The surface that the binder covered on this SnoaL-like domain-containing protein was formed by two helical stretches, a neighboring loop and the C-terminal tail. It offered aliphatic, aromatic and methionine side chains, interspersed with polar and charged groups.

Target sequence: MTMTGLDAWYGYMKSHDLGALRELLHPDAVFESPVVHTPQRGRDITFKYLASAEKVLGGPGFKYVGEWRNATGAVLEFENEIDGIKLNGVDIITFDDSGLITHFKVMVRPLKAINLLHRLMGEQLAAMSKPS

Starting binder, an antibody Fv: VH: QVQLVQSGAEVKKPGSSVKVSCKASGGDFDNYLIHWVRQAPGQGLEWMGIILVAFGATYYNQRFKGRVTITADESTSTAYMELSSLRSEDTAVYYCARADLASPHPNVLDVWGQGTLVTVSS VL: DIVMTQTPLSLSVTPGQPASISCRSSQSLVDSNGKTYLHWYLQKPGQSPQLLIYEASNRFSGVPDRFSGSGSGTDFTLKISRVEAEDVGVYYCMQAFTKPNTFGQGTKLEIK

Folding the sequences together gives this model.
Amino acid sequence: MTMTGLDAWYGYMKSHDLGALRELLHPDAVFESPVVHTPQRGRDITFKYLASAEKVLGGPGFKYVGEWRNATGAVLEFENEIDGIKLNGVDIITFDDSGLITHFKVMVRPLKAINLLHRLMGEQLAAMSKPS
Amino acid sequence: QVQLVQSGAEVKKPGSSVKVSCKASGGDFDNYLIHWVRQAPGQGLEWMGIILVAFGATYYNQRFKGRVTITADESTSTAYMELSSLRSEDTAVYYCARADLASPHPNVLDVWGQGTLVTVSS
Amino acid sequence: DIVMTQTPLSLSVTPGQPASISCRSSQSLVDSNGKTYLHWYLQKPGQSPQLLIYEASNRFSGVPDRFSGSGSGTDFTLKISRVEAEDVGVYYCMQAFTKPNTFGQGTKLEIK
Repeated sequence: MTMTGLDAWYGYMKSHDLGALRELLHPDAVFESPVVHTPQRGRDITFKYLASAEKVLGGPGFKYVGEWRNATGAVLEFENEIDGIKLNGVDIITFDDSGLITHFKVMVRPLKAINLLHRLMGEQLAAMSKPS
Repeated sequence: QVQLVQSGAEVKKPGSSVKVSCKASGGDFDNYLIHWVRQAPGQGLEWMGIILVAFGATYYNQRFKGRVTITADESTSTAYMELSSLRSEDTAVYYCARADLASPHPNVLDVWGQGTLVTVSS
Repeated sequence: DIVMTQTPLSLSVTPGQPASISCRSSQSLVDSNGKTYLHWYLQKPGQSPQLLIYEASNRFSGVPDRFSGSGSGTDFTLKISRVEAEDVGVYYCMQAFTKPNTFGQGTKLEIK
């Protein structure tokens, strides 16, 4: 289950296919942003956050640098550099028995990177007030 | 079910500022985009700006050139619009309206406040 | 800024007769996915605006089926098949394609 879901997640990360991204999400998926407290419940809002994160973080500087997994999920450590600011974070992903994402939580360091992401994600999501 | 309730009418002198509040109930305020729209007497609707509540991200109509400040307080589910350096032509009814980022149609203003009359006179 | 032009600016209609309001934008309101960012609002006398039609042609919940919207690109139309007394007010088109969002001048509908 974790292997199937995780393989599909890595497939999305390689293809950048937003249709594939949407199909990975359980209808009740929950997203937890590193920059706002309130969890975001539902596939549609989770998709909006992840699609926005693709635009903000999805440049050639992004790379996964670590992976820990168990029967129900994975922690994926990543690095990036945006606007001269180095960032380091983790994607904490939980899968159901069919391999769909039920929970996606992101944590980031350092403080300068958190502030940058807060600004860039807010700008991206406000621009995305048009439906995708 | 979702309601926006605005603060009461105000009479202001030229050169002063006004801050209009917009309290939301019945939904998830953090997901709202709160728009501010004004209507001068006998005139049409004029878009002033927007805030994405969860991020504090704002966009302002350049027509107002820094005289407008839009903020939100998540703890009270209240958005604010402050207009500074008031002039008689700023006499208008000021509306807040929401779009919901969680909705399939997040650019649609489906709930409006009742409006706040601001009168600027000497 | 996208300029929104409504015609007519005023309309006087006998009850039971149709009404048609035109809205034209200075540039296309359709994105690369084919979605149209044109909405219609009604402001009844003494009231706040209320949503009527979204994305050019979709009726908002609770809006009677005598209201319909059509058009694409830069030319849009709101039609009322049989005007009723409760339909009086000012009709505004609005574009949400780009910031600042902009409204048409409004079309005042009256019963004669």

Residues are numbered sequentially along each chain, not by an antibody numbering scheme. All structures and binding outcomes described here were predicted in silico, not measured. Each round was compared with the working design, the best variant up to that point.

Round 1 made the light-chain mutation Tyr37→Trp in CDR-L1, where the tyrosine lay against Lys130 and Pro131 of the target's tail. With tryptophan introduced, the predicted affinity fell, and the mutation was dropped. The indole rested on target Ser129 instead, which suggested that in this setting the larger ring could not reproduce the tyrosine's fit.

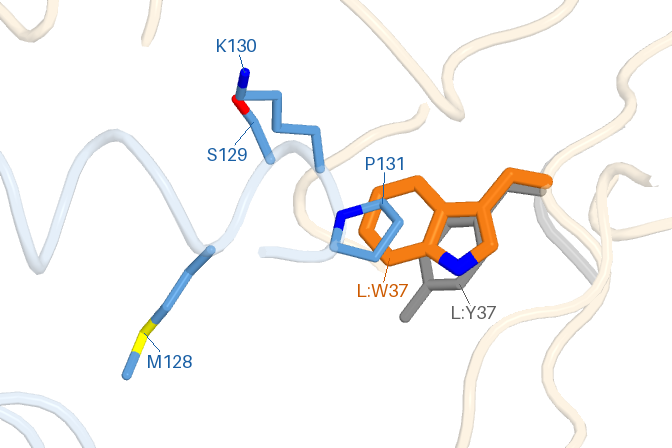
Light-chain Tyr37→Trp, with the old side chain in gray, the new one in orange, and target Met128, Ser129, Lys130 and Pro131 in blue. Dashes in these pictures mark polar contacts in a single prediction; the description keeps to bonds found in a majority of the models.

Round 2 introduced heavy-chain Asp30→Arg/Leu101→Asn. The aspartate, in CDR-H1, had hydrogen-bonded to target Thr38. The leucine, in CDR-H3, had touched target Ile45, Lys48 and Leu125 and made a backbone hydrogen bond to that lysine. The predicted effect was strongly unfavorable for binding, and neither mutation was kept. The complex could not be modelled reliably. A polar amide would be a poor partner for those aliphatic side chains, but the arginine may have shared the blame.

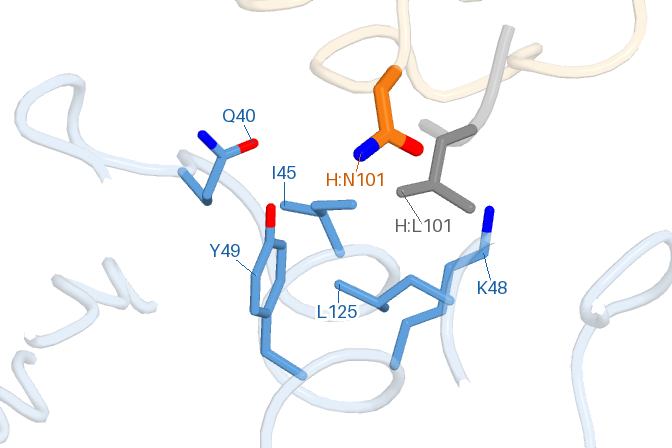
Heavy-chain Leu101→Asn among target Ile45, Lys48, Tyr49 and Leu125.

Round 3 tested heavy-chain Phe55→Tyr. This CDR-H2 ring sat in a largely nonpolar pocket of the target, lined by Val35, Val36, Tyr49, His118, Met121, Gly122 and Leu125. The change seemed to hurt predicted binding severely, so phenylalanine stayed. No dependable structure emerged. Since the two residues differ only by a hydroxyl, the likely cost lay in crowding the pocket or in stripping water from a polar group.

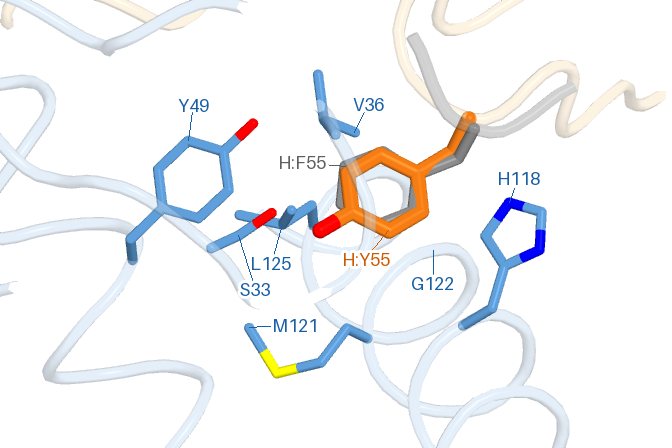
Heavy-chain Phe55→Tyr with target Val36, Tyr49, His118, Met121 and Leu125.

Round 4 combined heavy-chain Ser103→Glu with light-chain Tyr37→Gln. The CDR-H3 serine had formed a backbone hydrogen bond to target Lys48, while the tyrosine had covered target Lys130 and Pro131. With both introduced, the computed affinity fell, and the pair was discarded. The binder's placement was uncertain, so there was no evidence that the glutamate paired with the nearby lysine, and this round alone could not assign the loss.

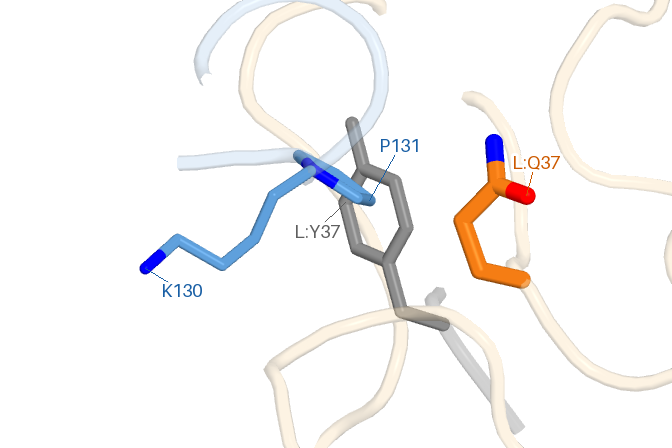
Light-chain Tyr37→Gln beside target Lys130 and Pro131.

Round 5 took light-chain Tyr37→Gln alone, again removing the ring from target Lys130 and Pro131. The predicted effect was about neutral for binding, and the working design kept its tyrosine. Glutamine touched target Ser129, and heavy-chain Asn107 gained a hydrogen bond to the same serine, perhaps offsetting the lost packing. By inference, heavy-chain Glu103 had been the main liability in round 4.

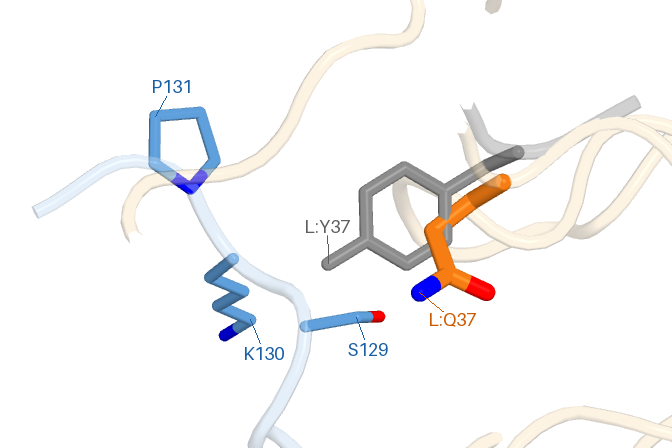
Light-chain Tyr37→Gln with target Ser129, Lys130 and Pro131.

Round 6 altered CDR-H3 with heavy-chain Leu101→Trp/Pro106→Gln. The leucine had lain against target Ile45, Lys48 and Leu125, and the proline against target Ser129. The changes appeared to hurt modelled binding and were set aside. No trustworthy geometry was obtained. The indole may have been too bulky, or the loop may have loosened without its proline.

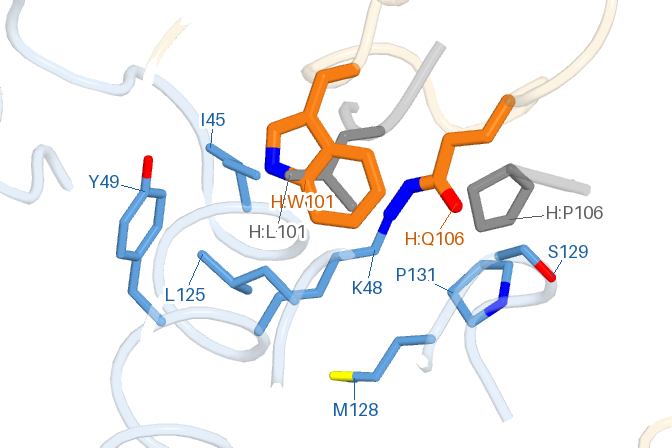
Heavy-chain Leu101→Trp/Pro106→Gln near target Ile45, Lys48, Leu125, Met128 and Ser129.

Round 7 paired heavy-chain Phe55→Tyr, in the nonpolar pocket, with light-chain Lys35→Leu, at a CDR-L1 position that had no persistent contact with the target. With these introduced, the predicted affinity fell sharply, and both were rejected. The binding mode could not be established. The tyrosine had produced a large drop by itself in round 3 and was the probable cause here, with no sign of rescue by the leucine.

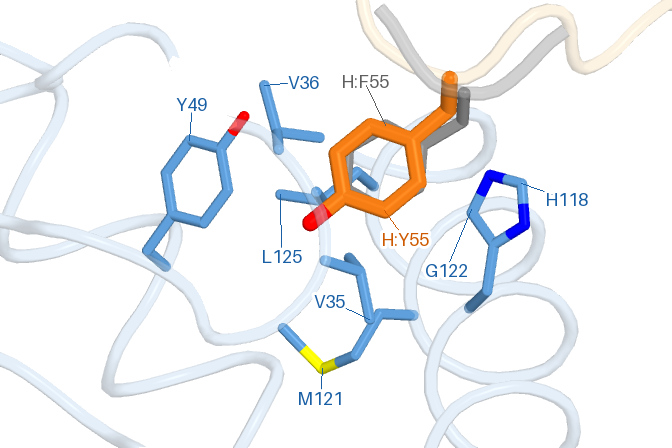
Heavy-chain Phe55→Tyr amid target Val35, Val36, Tyr49, His118 and Met121.

Round 8 joined heavy-chain Leu33→Phe in CDR-H1 to light-chain Phe97→Trp in CDR-L3. The original leucine had touched target Ser129, and the original phenylalanine had only grazed target Lys130. The predicted effect was favorable for binding, and both mutations entered the working design. Heavy-chain Phe33 reached target Ala126 as well as Ser129, and heavy-chain Pro106 gained contact with target Met128, while light-chain Trp97 still only skimmed Lys130. Broader coverage of the target's last helix was a plausible reason, although neither mutation was tested alone.

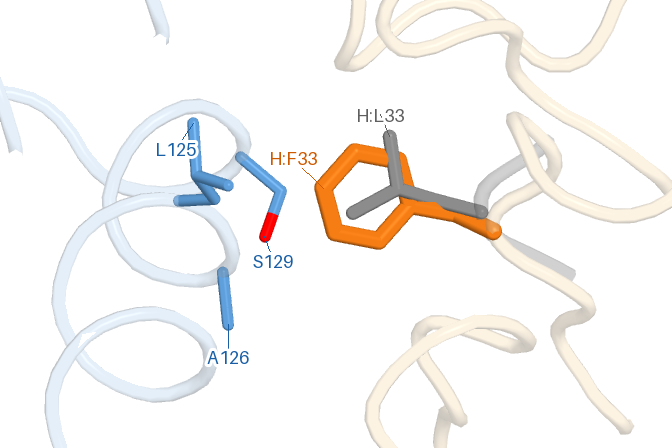
Heavy-chain Leu33→Phe beside target Leu125, Ala126 and Ser129.

Round 9 applied heavy-chain Phe33→Leu and light-chain Trp97→Ile, replacing the ring on target Ala126 and Ser129 and the ring at the edge of target Lys130. The changes seemed to hurt computed binding, so both aromatics remained. The leucine touched only target Ala126, the isoleucine scarcely reached Lys130, and heavy-chain Leu101 and Pro106 lost target Met128. One or both rings may therefore have helped seat CDR-H3 on the helix.

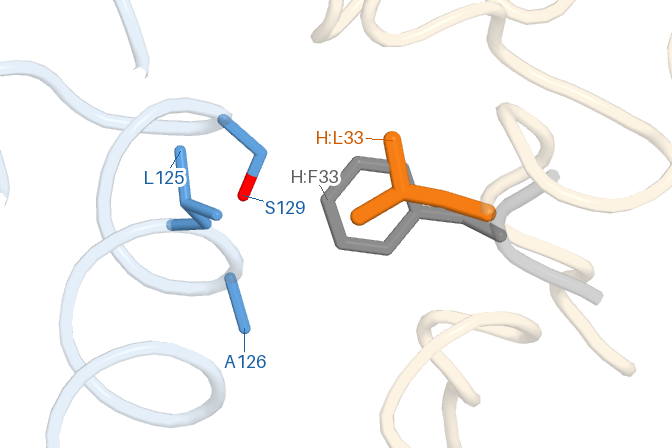
Heavy-chain Phe33→Leu with target Leu125, Ala126 and Ser129.

Round 10 brought in heavy-chain Leu52→Val and light-chain Thr98→Pro. The CDR-H2 leucine had rested on target Leu125 and Ala126, whereas the CDR-L3 threonine had just brushed target Lys130. With the pair introduced, the expected affinity fell steeply, and the working design stood. No reliable arrangement was available to explain the drop. Valine may have been too short to reach the helix, or proline may have distorted its loop.

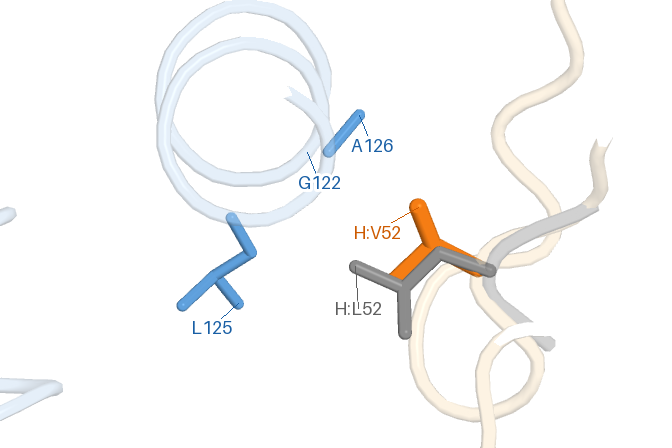
Heavy-chain Leu52→Val near target Gly122, Leu125 and Ala126.

Round 11 examined heavy-chain Asp28→Leu/Leu101→Phe. The CDR-H1 aspartate had made marginal contact with target Thr38. The leucine by now lay against target Ile45, Leu125 and Met128, with its backbone bonded to Lys48. The modelled effect was unfavorable for binding, and neither mutation was retained. Heavy-chain Leu28 found no lasting partner. Heavy-chain Phe101 kept the hydrogen bond and touched target Ile45, Lys48 and Leu125, but not Met128. Heavy-chain Pro106 and Asn107 also lost their packing on target Met128 and Ser129, respectively. The ring may have nudged CDR-H3 off the helix, though its role was not isolated.

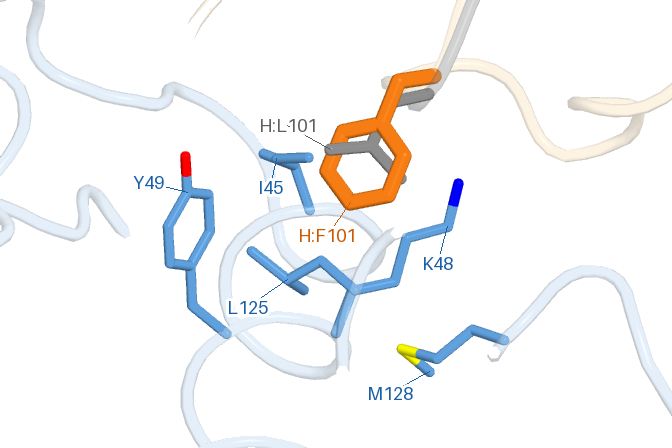
Heavy-chain Leu101→Phe among target Ile45, Lys48, Tyr49, Leu125 and Met128.

Round 12 introduced heavy-chain Phe55→Tyr/Leu101→Ile, changing both the ring in the pocket and the leucine on target Ile45, Leu125 and Met128. The changes seemed to hurt predicted binding greatly and were abandoned. Here the tyrosine retained the pocket contacts and even hydrogen-bonded to target Tyr49. The isoleucine kept target Ile45, Leu125 and the backbone bond to Lys48, but both it and heavy-chain Pro106 lacked contact with Met128. These shifts hardly explained so large a drop. Taken with rounds 3 and 7, the result suggested that the new hydrogen bond did not repay the cost of burying the hydroxyl.

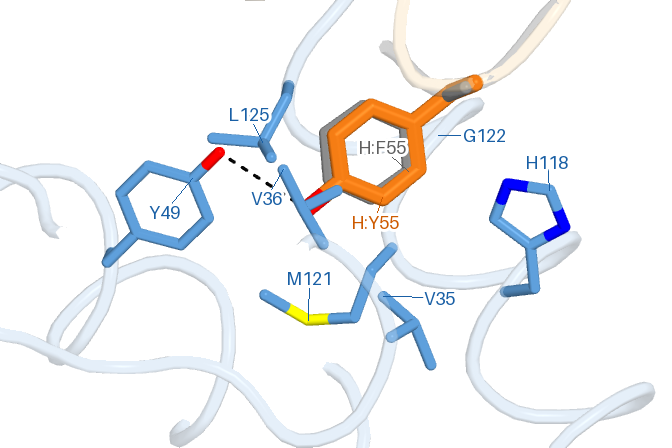
Heavy-chain Phe55→Tyr with target Val35, Val36, Tyr49, His118, Met121, Gly122 and Leu125.

Round 13 combined heavy-chain Ala57→Val with light-chain Tyr37→Trp. The CDR-H2 alanine had only lightly met target Gly122 and Ala126, and the tyrosine now rested on target Pro131. With both introduced, the predicted affinity rose, and the pair was carried forward. Valine settled against Gly122 and Ala126, small target residues that leave room on the helix face. Tryptophan spanned target Ser129, Lys130 and Pro131, and light-chain Asn33 gained a hydrogen bond to target Ser132, although heavy-chain Asn107 lost its packing on Ser129. Because the same tryptophan had fared worse in round 1, either valine supplied the gain or the altered surroundings suited the indole better.

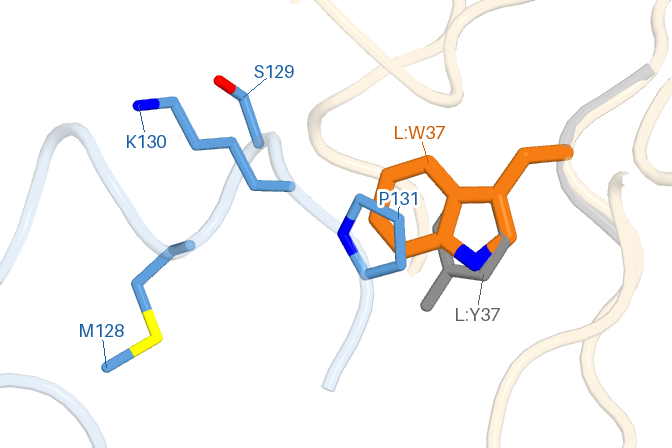
Light-chain Tyr37→Trp alongside target Met128, Ser129, Lys130 and Pro131.

Round 14 tested heavy-chain Asp30→Gly, replacing the residue that hydrogen-bonded to target Thr38. The computed effect was favorable for binding, and glycine joined the working design. It held no consistent contact with the target, so the contacts did not explain the gain. Glycine may have allowed CDR-H1 a more relaxed conformation, or spared the cost of partly desolvating a carboxylate.

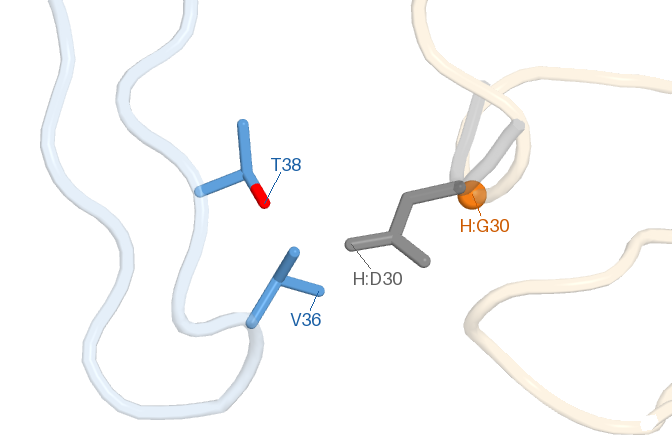
Heavy-chain Asp30→Gly near target Val36 and Thr38.

This variant was the best overall, with a confidently modelled interface and far better predicted binding than the start. It carried heavy-chain Asp30→Gly/Leu33→Phe/Ala57→Val and light-chain Tyr37→Trp/Phe97→Trp.

Final sequence: VH: QVQLVQSGAEVKKPGSSVKVSCKASGGDFGNYFIHWVRQAPGQGLEWMGIILVAFGVTYYNQRFKGRVTITADESTSTAYMELSSLRSEDTAVYYCARADLASPHPNVLDVWGQGTLVTVSS VL: DIVMTQTPLSLSVTPGQPASISCRSSQSLVDSNGKTWLHWYLQKPGQSPQLLIYEASNRFSGVPDRFSGSGSGTDFTLKISRVEAEDVGVYYCMQAWTKPNTFGQGTKLEIK

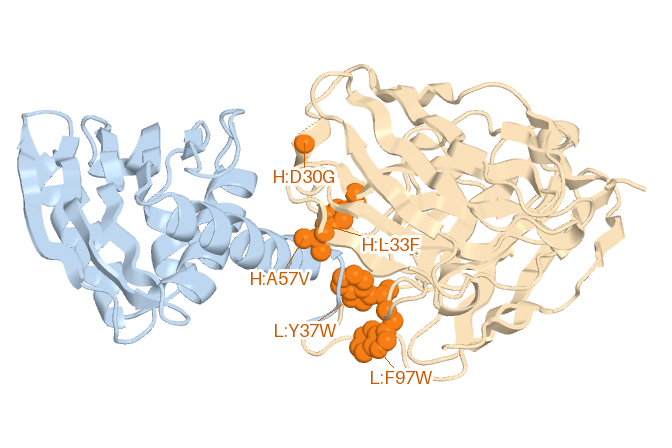
The whole final complex, with the target in pale blue, the binder in pale orange and the side chains that differ from the start as orange spheres.

The predictions favored a nonpolar heavy-chain core: Phe55 in the pocket bounded by target Val36, Tyr49 and Met121, Leu52 on target Leu125 and Ala126, and Leu101 between target Ile45 and Met128. Backbone hydrogen bonds from heavy-chain Leu101 and Ser103 held target Lys48. Around this core they favored fuller coverage of the last helix and tail, by heavy-chain Phe33 together with light-chain Trp97, and heavy-chain Val57 together with light-chain Trp37. At heavy-chain position 30 they preferred glycine to a hydrogen-bonding aspartate.

The clearest thing to avoid was a hydroxyl on the ring at heavy-chain position 55. Paired mutations argued more tentatively against replacing heavy-chain Leu101 or Pro106, shortening heavy-chain Leu52, or placing glutamate at heavy-chain position 103 or proline at light-chain position 98. On this surface, well-fitted nonpolar packing was a better guide to predicted affinity than the gain or loss of a hydrogen bond.